# Editing a nanobody against a winged helix-turn-helix regulator

The target is a winged helix-turn-helix transcriptional regulator from Bacillota, possibly a single domain of the full protein, and the binder is a nanobody. Every structure, gain, loss and neutral result here is a computational estimate rather than a measurement.

Target sequence: MLRLYNHKFKCEMELTVYLISGKWKIPILWNLKEGTMRFAEIKRQLGSVTPKMLTQQLRELEEANLVKRLVYAEIPPRVEYSLTEDAISILPILKQLSQWGTNYYHKHKVE

Starting nanobody: DVQLVESGGGLVQPGGSLRLSCAASESISRDLFMAWYRQGPGEQRELVAVIFKDGKILYADSVKGRFTISRDNAKNMVYLLMSNLRPEDTAVYYCNRDDEEPWGQGTQVTVSS

Co-folded model of the target and the binder:
Amino acid sequence: MLRLYNHKFKCEMELTVYLISGKWKIPILWNLKEGTMRFAEIKRQLGSVTPKMLTQQLRELEEANLVKRLVYAEIPPRVEYSLTEDAISILPILKQLSQWGTNYYHKHKVE
Amino acid sequence: DVQLVESGGGLVQPGGSLRLSCAASESISRDLFMAWYRQGPGEQRELVAVIFKDGKILYADSVKGRFTISRDNAKNMVYLLMSNLRPEDTAVYYCNRDDEEPWGQGTQVTVSS
Repeated sequence: MLRLYNHKFKCEMELTVYLISGKWKIPILWNLKEGTMRFAEIKRQLGSVTPKMLTQQLRELEEANLVKRLVYAEIPPRVEYSLTEDAISILPILKQLSQWGTNYYHKHKVE
Repeated sequence: DVQLVESGGGLVQPGGSLRLSCAASESISRDLFMAWYRQGPGEQRELVAVIFKDGKILYADSVKGRFTISRDNAKNMVYLLMSNLRPEDTAVYYCNRDDEEPWGQGTQVTVSS
């Protein structure tokens, strides 16, 4: 039994699913690998995400310590999003998952 | 989908005062900043005032000493008290949170005699 973020998990895999599952979280992390981005830039890269959904996803990623917000107190002010060290450490794993997906596609595709 | 909603605009004579309100549908206590912008006819949207979560406030030079931004986290409201209004303050006023979208329709302020 694991306890983190006011949640209980049966195992480490349940924790991982809790942290990164869903339609948008992995795409957000993948886009941020290239550097910091503002809200509008992330939204544009994702395409069909609504502003409300993007806000929710970013707050969940921040609570999970996978994304951090940096505010620049200038005129006008801006907010940039970046990966934490925890999120940077998961990128090699995501690349391997992408590789597995590529192999699965080629094995199962209909020509 | 509930956005930020601006209100309190209107027609006012030079030297007059208005208080603009920005209502948020969700709690603003976690926002890093709330800001007011304005866009005059044929102009780019420009910052007017910003209030940060830690209470720091910045104003555009053109409104310093005349405008006051404030926030009420319990009511999820942000205000802009505008005093000693001038014709050049005529614009549509928008509020924004955390540099996020969407922007609302804004509230029109017109200063003319």

Numbering runs sequentially along each chain, without an antibody scheme. The nanobody's L32 and F33 in CDR1, V50, F52 and L58 in CDR2, and framework residues Y37 and L47 form a largely hydrophobic surface against the target's strand and loop segment from R69 to V79.

CDR3 is acidic: D98 pairs with target R59 and R69, D99 with target R38, E100 with target R59, and E101 with target K43. In CDR1, R30 forms a salt bridge with target E63. Each step edits the running best, initially this design.

## Step 1: D54N and E100R

From what the model says, D54N with E100R likely enhances binding. In CDR3, E100 had a salt bridge to target R59 and hydrogen bonds to target T55 and Y81. Arginine gives these up and lies against target F39, as glutamate did, and T55. Position 54 in CDR2 makes no steady contact either way.

Elsewhere, binder F33 gains packing against target R78, binder D98 loses its bridge to target R59, and binder R30 leaves target E63 to sit near R59 and R69. These contacts do not readily explain the gain, and neither edit can take sole credit. Both are carried forward.

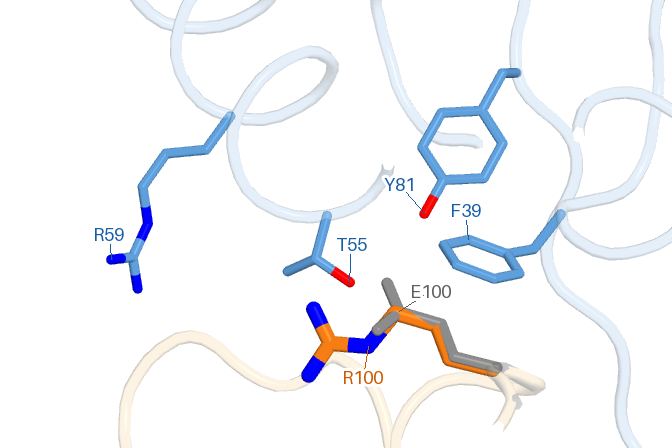
E100R is shown with the old side chain in gray, the new one in orange, and target F39, T55, R59 and Y81 in blue. Only one of the repeated predictions is pictured each time, with dashes for its possible hydrogen bonds; the text counts only contacts that most of the models share.

## Step 2: D98Y

Predicted engagement of the target wanes sharply with D98Y. This CDR3 aspartate forms a salt bridge with target R69, which a bulky, neutral tyrosine cannot do. That may be the cause, though the variant has no reliable pose to inspect. D98 stays.

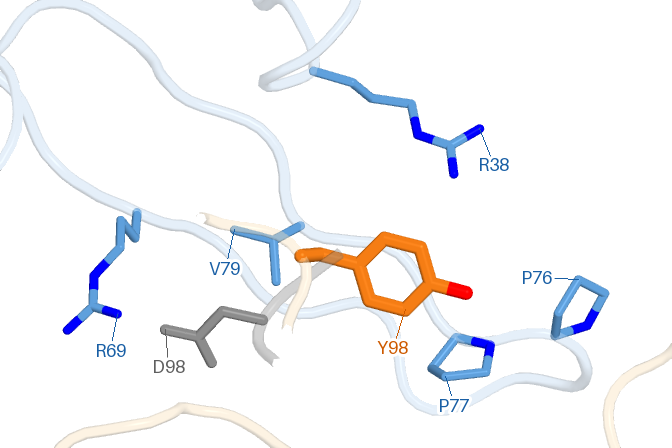
D98Y is laid onto the earlier design's pose, near target R38, R69 and V79.

## Step 3: L32H and R100H

Computed binding is much weaker for L32H with R100H. Binder L32 rests against target R69, V71 and V79, and binder R100 against target F39 and T55. Histidine makes the first site more polar and shortens the second side chain. Either could matter, and the variant cannot be placed confidently. Both edits are dropped.

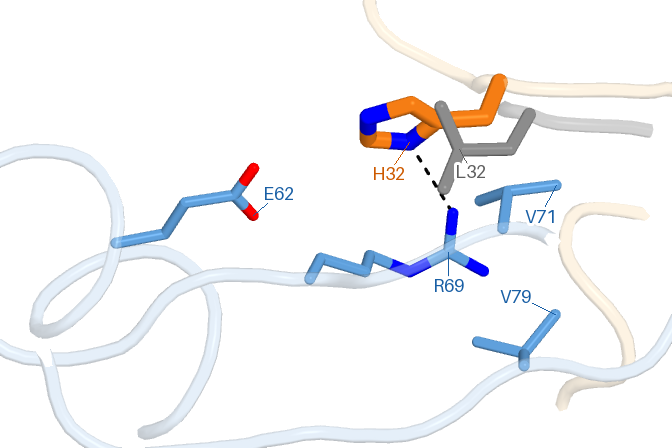
L32H is shown beside target E62, R69, V71 and V79.

## Step 4: R30V

I'd call R30V a heavy loser for predicted binding. Binder R30 sits near the like charges of target R59 and R69, while its backbone hydrogen-bonds to R69. Valine removes the charge, yet no dependable pose emerges. Relieving repulsion is apparently not enough, at least with a short, branched replacement, and the edit is discarded.

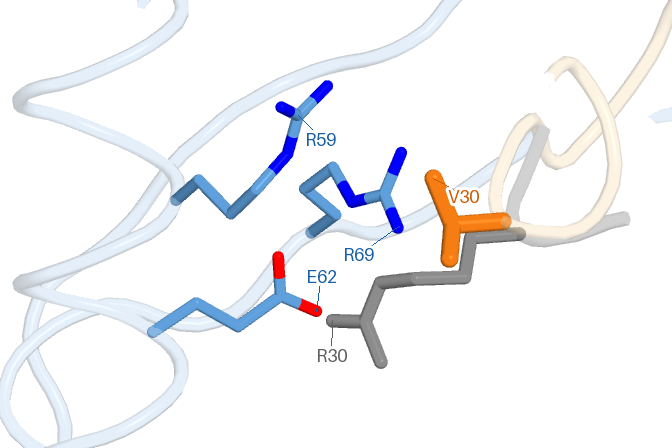
R30V is shown near target R59, E62 and R69.

## Step 5: F33W

The model suggests that F33W greatly diminishes binding. The CDR1 phenylalanine fits against target P77, R78 and V79. Tryptophan is also aromatic, but its larger ring system may not fit there; the variant's placement is too uncertain to tell. F33 stays.

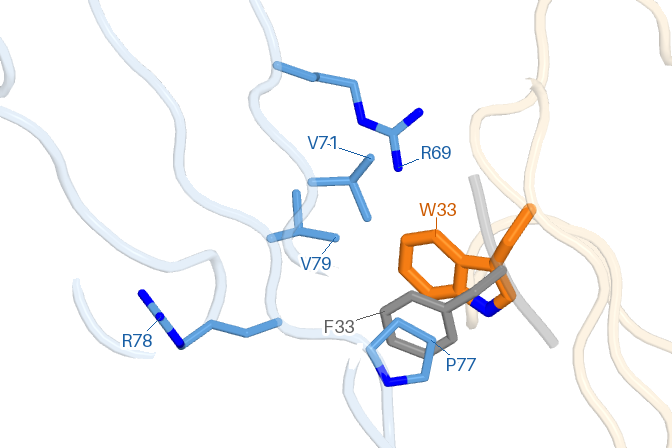
F33W is shown with target V71, P77, R78 and V79.

## Step 6: E101Q

Modelled engagement falls steeply in the E101Q variant. In CDR3, E101 touches target F39, K43 and P51 and forms a salt bridge with K43. Glutamine yields no trustworthy pose. Since it keeps roughly the same shape, the missing negative charge is the likely cause. E101 stays.

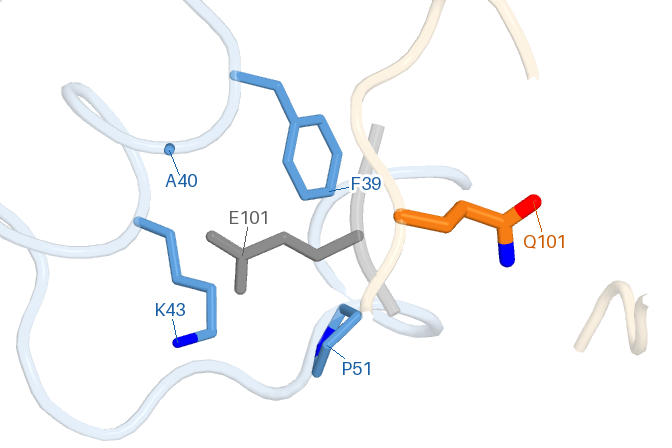
E101Q is overlaid on the earlier design's pose, beside target F39, K43 and P51.

## Step 7: R30W

For R30W, the computation gives tighter binding. Tryptophan keeps the backbone hydrogen bond to target R69, packs against target R59, E62 and R69, and hydrogen-bonds to E62. Binder R100 also gains a hydrogen bond to target T55.

Valine removed the positive charge too, so the difference probably lies in the broad ring, which can cover the target's long arginine side chains. R30W joins the running best.

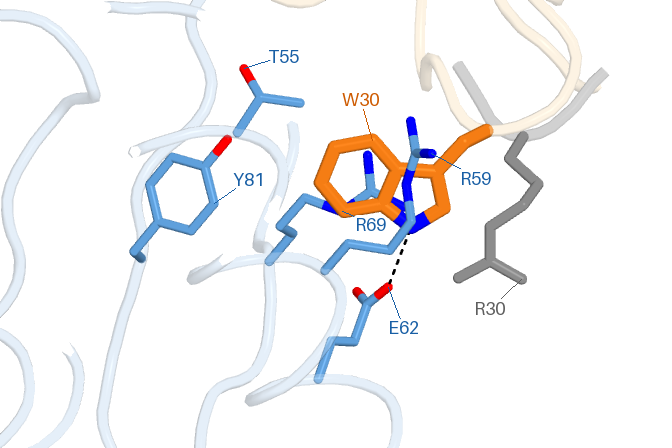
R30W is shown among target R59, E62 and R69.

## Step 8: L58K

I'd call L58K about neutral for predicted binding. The CDR2 leucine leans on target E74 and I75. Lysine keeps the I75 contact and hydrogen-bonds to the backbone of target A73, apparently an even trade. The running best keeps L58.

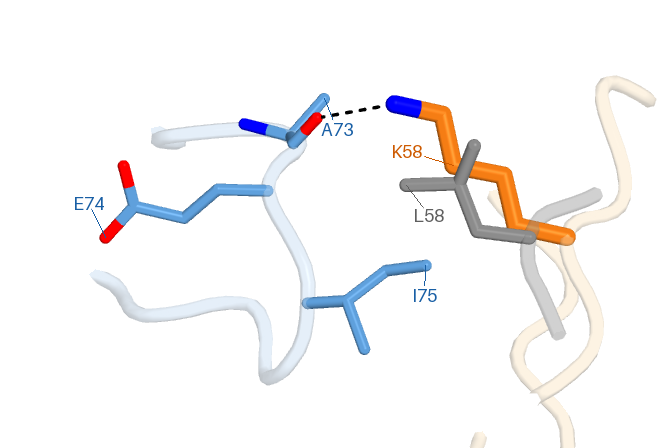
L58K is shown next to target A73, E74 and I75.

## Step 9: K56L and D98G

According to the model, K56L with D98G likely weakens binding greatly. K56 in CDR2 only grazes target A73, whereas binder D98 pairs with target R69. The variant has no convincing pose. Losing that salt bridge would fit the D98Y result, but K56L may contribute too. Neither edit is kept.

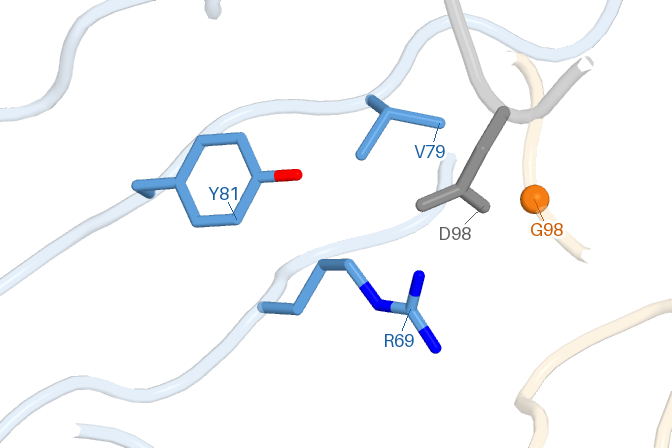
D98G is shown with target R69, V79 and Y81.

## Step 10: E26D

Predicted engagement intensifies with E26D. The CDR1 glutamate just brushes target K52, and the shorter aspartate has no steady target contact. Binder W30 also loses its hydrogen bond to target E62, so the contacts do not explain the gain. E26D is carried forward.

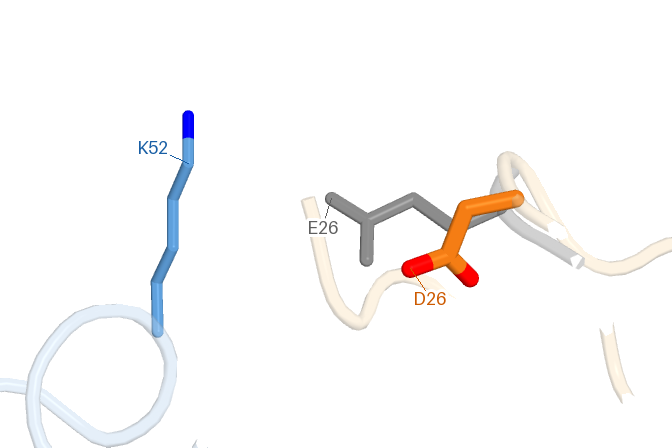
E26D is shown with target K52.

## Step 11: L32I and F52L

L32I with F52L gives much weaker computed binding. Binder L32 and F52 both touch target V71, and F52 also covers target A73 and P77. Both replacements are hydrophobic, so altered branching or the lost aromatic ring may spoil a close fit. The pose is unresolved, and both edits are dropped.

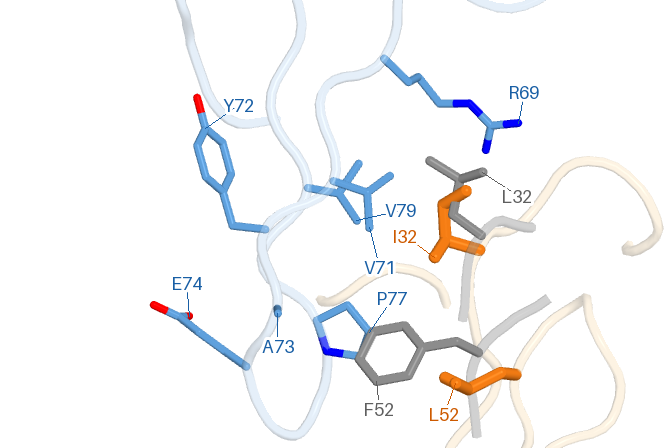
L32I and F52L are shown along target R69, V71, A73, P77 and V79.

## Step 12: D99I and R100M

Going by the prediction, I'd call D99I with R100M a loser by a wide margin. Binder D99 bridges to target R38, packs against target R78 and V79, and hydrogen-bonds to the V79 backbone. Binder R100 hydrogen-bonds to target T55. Hydrophobic replacements probably sacrifice the polar side-chain contacts, though no reliable pose confirms it. Neither edit is kept.

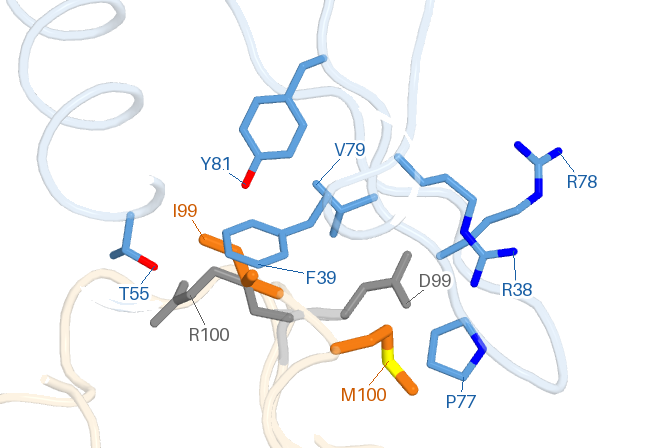
D99I and R100M are laid onto the earlier design's pose, near target R38, F39, T55 and V79.

## Step 13: R100Q

From what the model says, R100Q likely diminishes binding substantially. Glutamine still touches target F39 and hydrogen-bonds to target T55, and it removes a positive charge near target R59 and R69. However, packing against T55 disappears, and binder E101 loses its bridge to target K43 while gaining contact with target A40. Arginine may help hold CDR3 in position, and it stays.

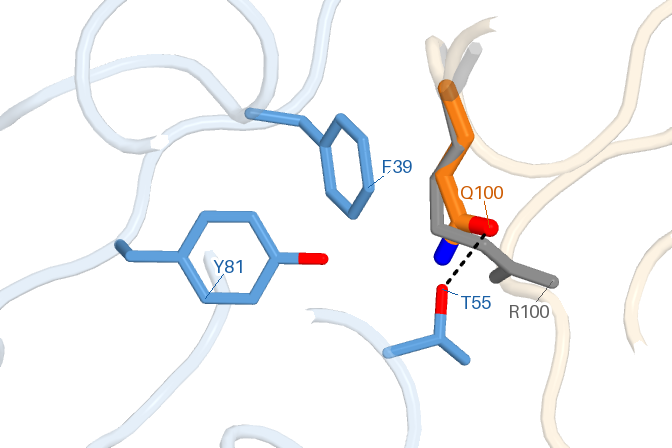
R100Q is shown beside target F39, T55 and Y81.

## Step 14: P102V

Modelled engagement drops markedly with P102V. Valine touches target P51 just as proline does, but neighbouring binder E101 loses its packing against target F39 and its bridge to K43, gaining contact with A40. Proline's rigid ring may therefore matter mainly for shaping CDR3. P102 stays.

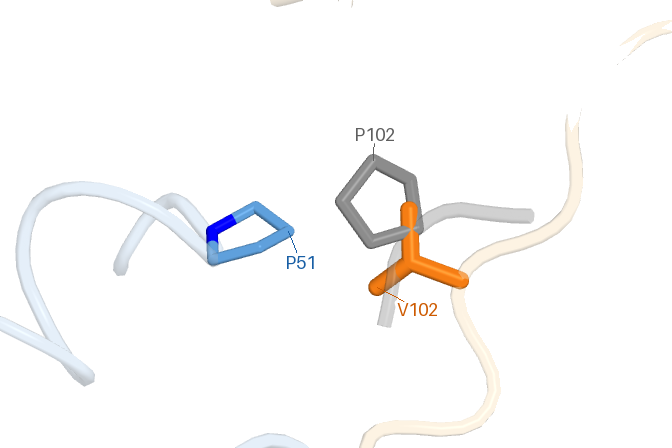
P102V is shown next to target P51.

## Step 15: D31Q

Computed binding is far weaker for D31Q. This CDR1 aspartate has only marginal contact with target R69, and the variant cannot be positioned with confidence. The contacts leave so large a loss unexplained, though the aspartate might support the loop's shape. D31 stays.

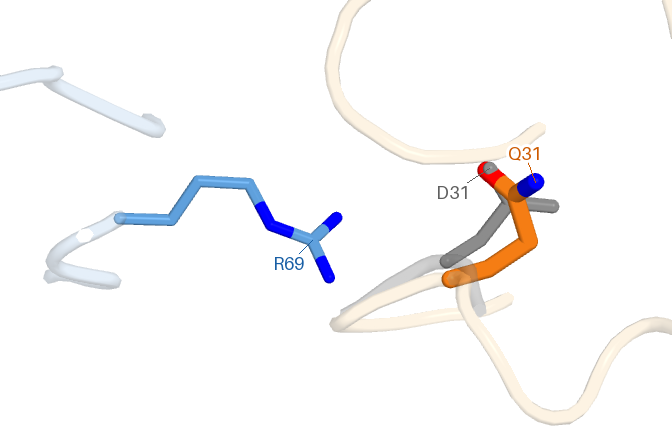
D31Q is shown with target R69.

## Step 16: D31E and L32F

I'd call D31E with L32F a major loser for expected binding. Glutamate keeps the charge near target R69 but adds length, while phenylalanine adds bulk where leucine meets target R69, V71 and V79. Either could disturb CDR1, and no credible pose separates their effects. Both are dropped.

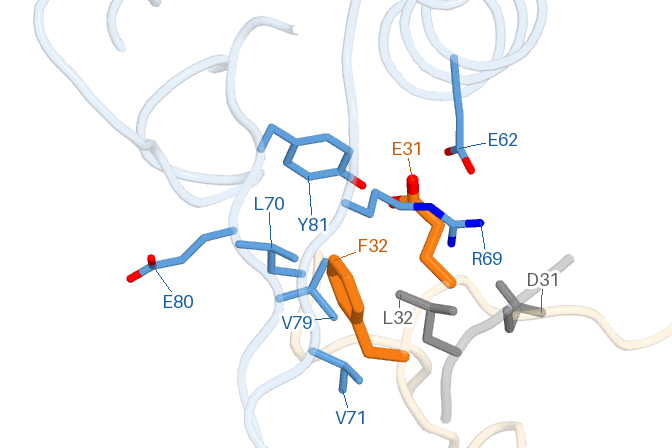
L32F and D31E are overlaid on the earlier design's pose, near target R69, V71 and V79.

## Step 17: L32W

The model indicates that L32W likely diminishes binding. Tryptophan keeps leucine's contacts with target R69 and V71 but loses V79. Binder W30 regains its hydrogen bond to target E62, which does not make up the difference. Leucine seems the better shape for this patch and stays.

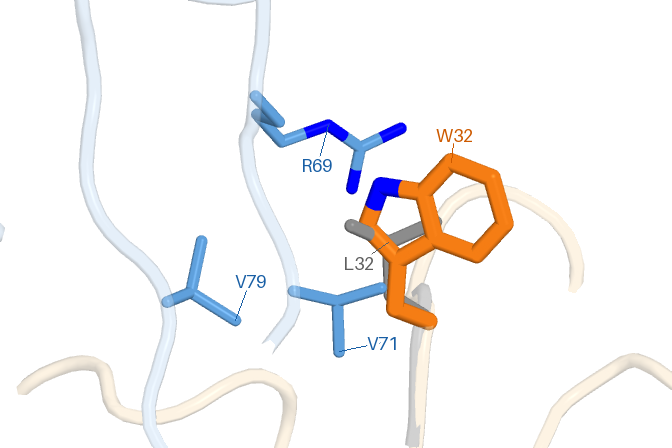
L32W is shown beside target R69, V71 and V79.

## The final design

The overall best carries E26D, R30W, D54N and E100R. It is predicted to bind far better than the starting design, with moderate confidence in the modelled interface.

Final nanobody: DVQLVESGGGLVQPGGSLRLSCAASDSISWDLFMAWYRQGPGEQRELVAVIFKNGKILYADSVKGRFTISRDNAKNMVYLLMSNLRPEDTAVYYCNRDDREPWGQGTQVTVSS

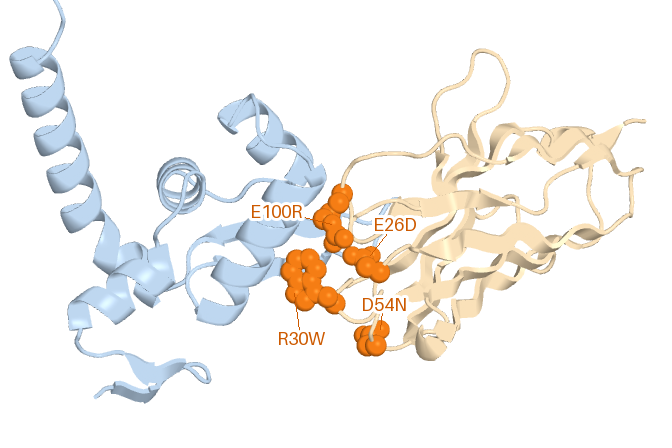
The whole final complex shows the target in pale blue and the binder in pale orange, with the E26D, R30W, D54N and E100R side chains as orange spheres.

## What this target wants from a binder

The predictions favor a closely fitted hydrophobic surface against target R69 to V79, supplied by binder L32, F33 and F52, along with the unedited Y37, L47 and V50. Binder position 58 accepts leucine or lysine. Against target R59 and R69, they favor a broad, uncharged tryptophan at binder position 30.

In CDR3, they favor acids at 98, 99 and 101, facing target R69, R38 and K43 respectively, with arginine at 100 against target F39 and T55, and proline at 102. Aspartate is also preferred at binder positions 26 and 31, for reasons the contacts do not reveal.

The predictions argue against removing those three CDR3 charges, enlarging binder positions 32 or 33 to tryptophan, putting valine at 30, or making neighbouring edits that cost binder E101 its salt bridge with target K43.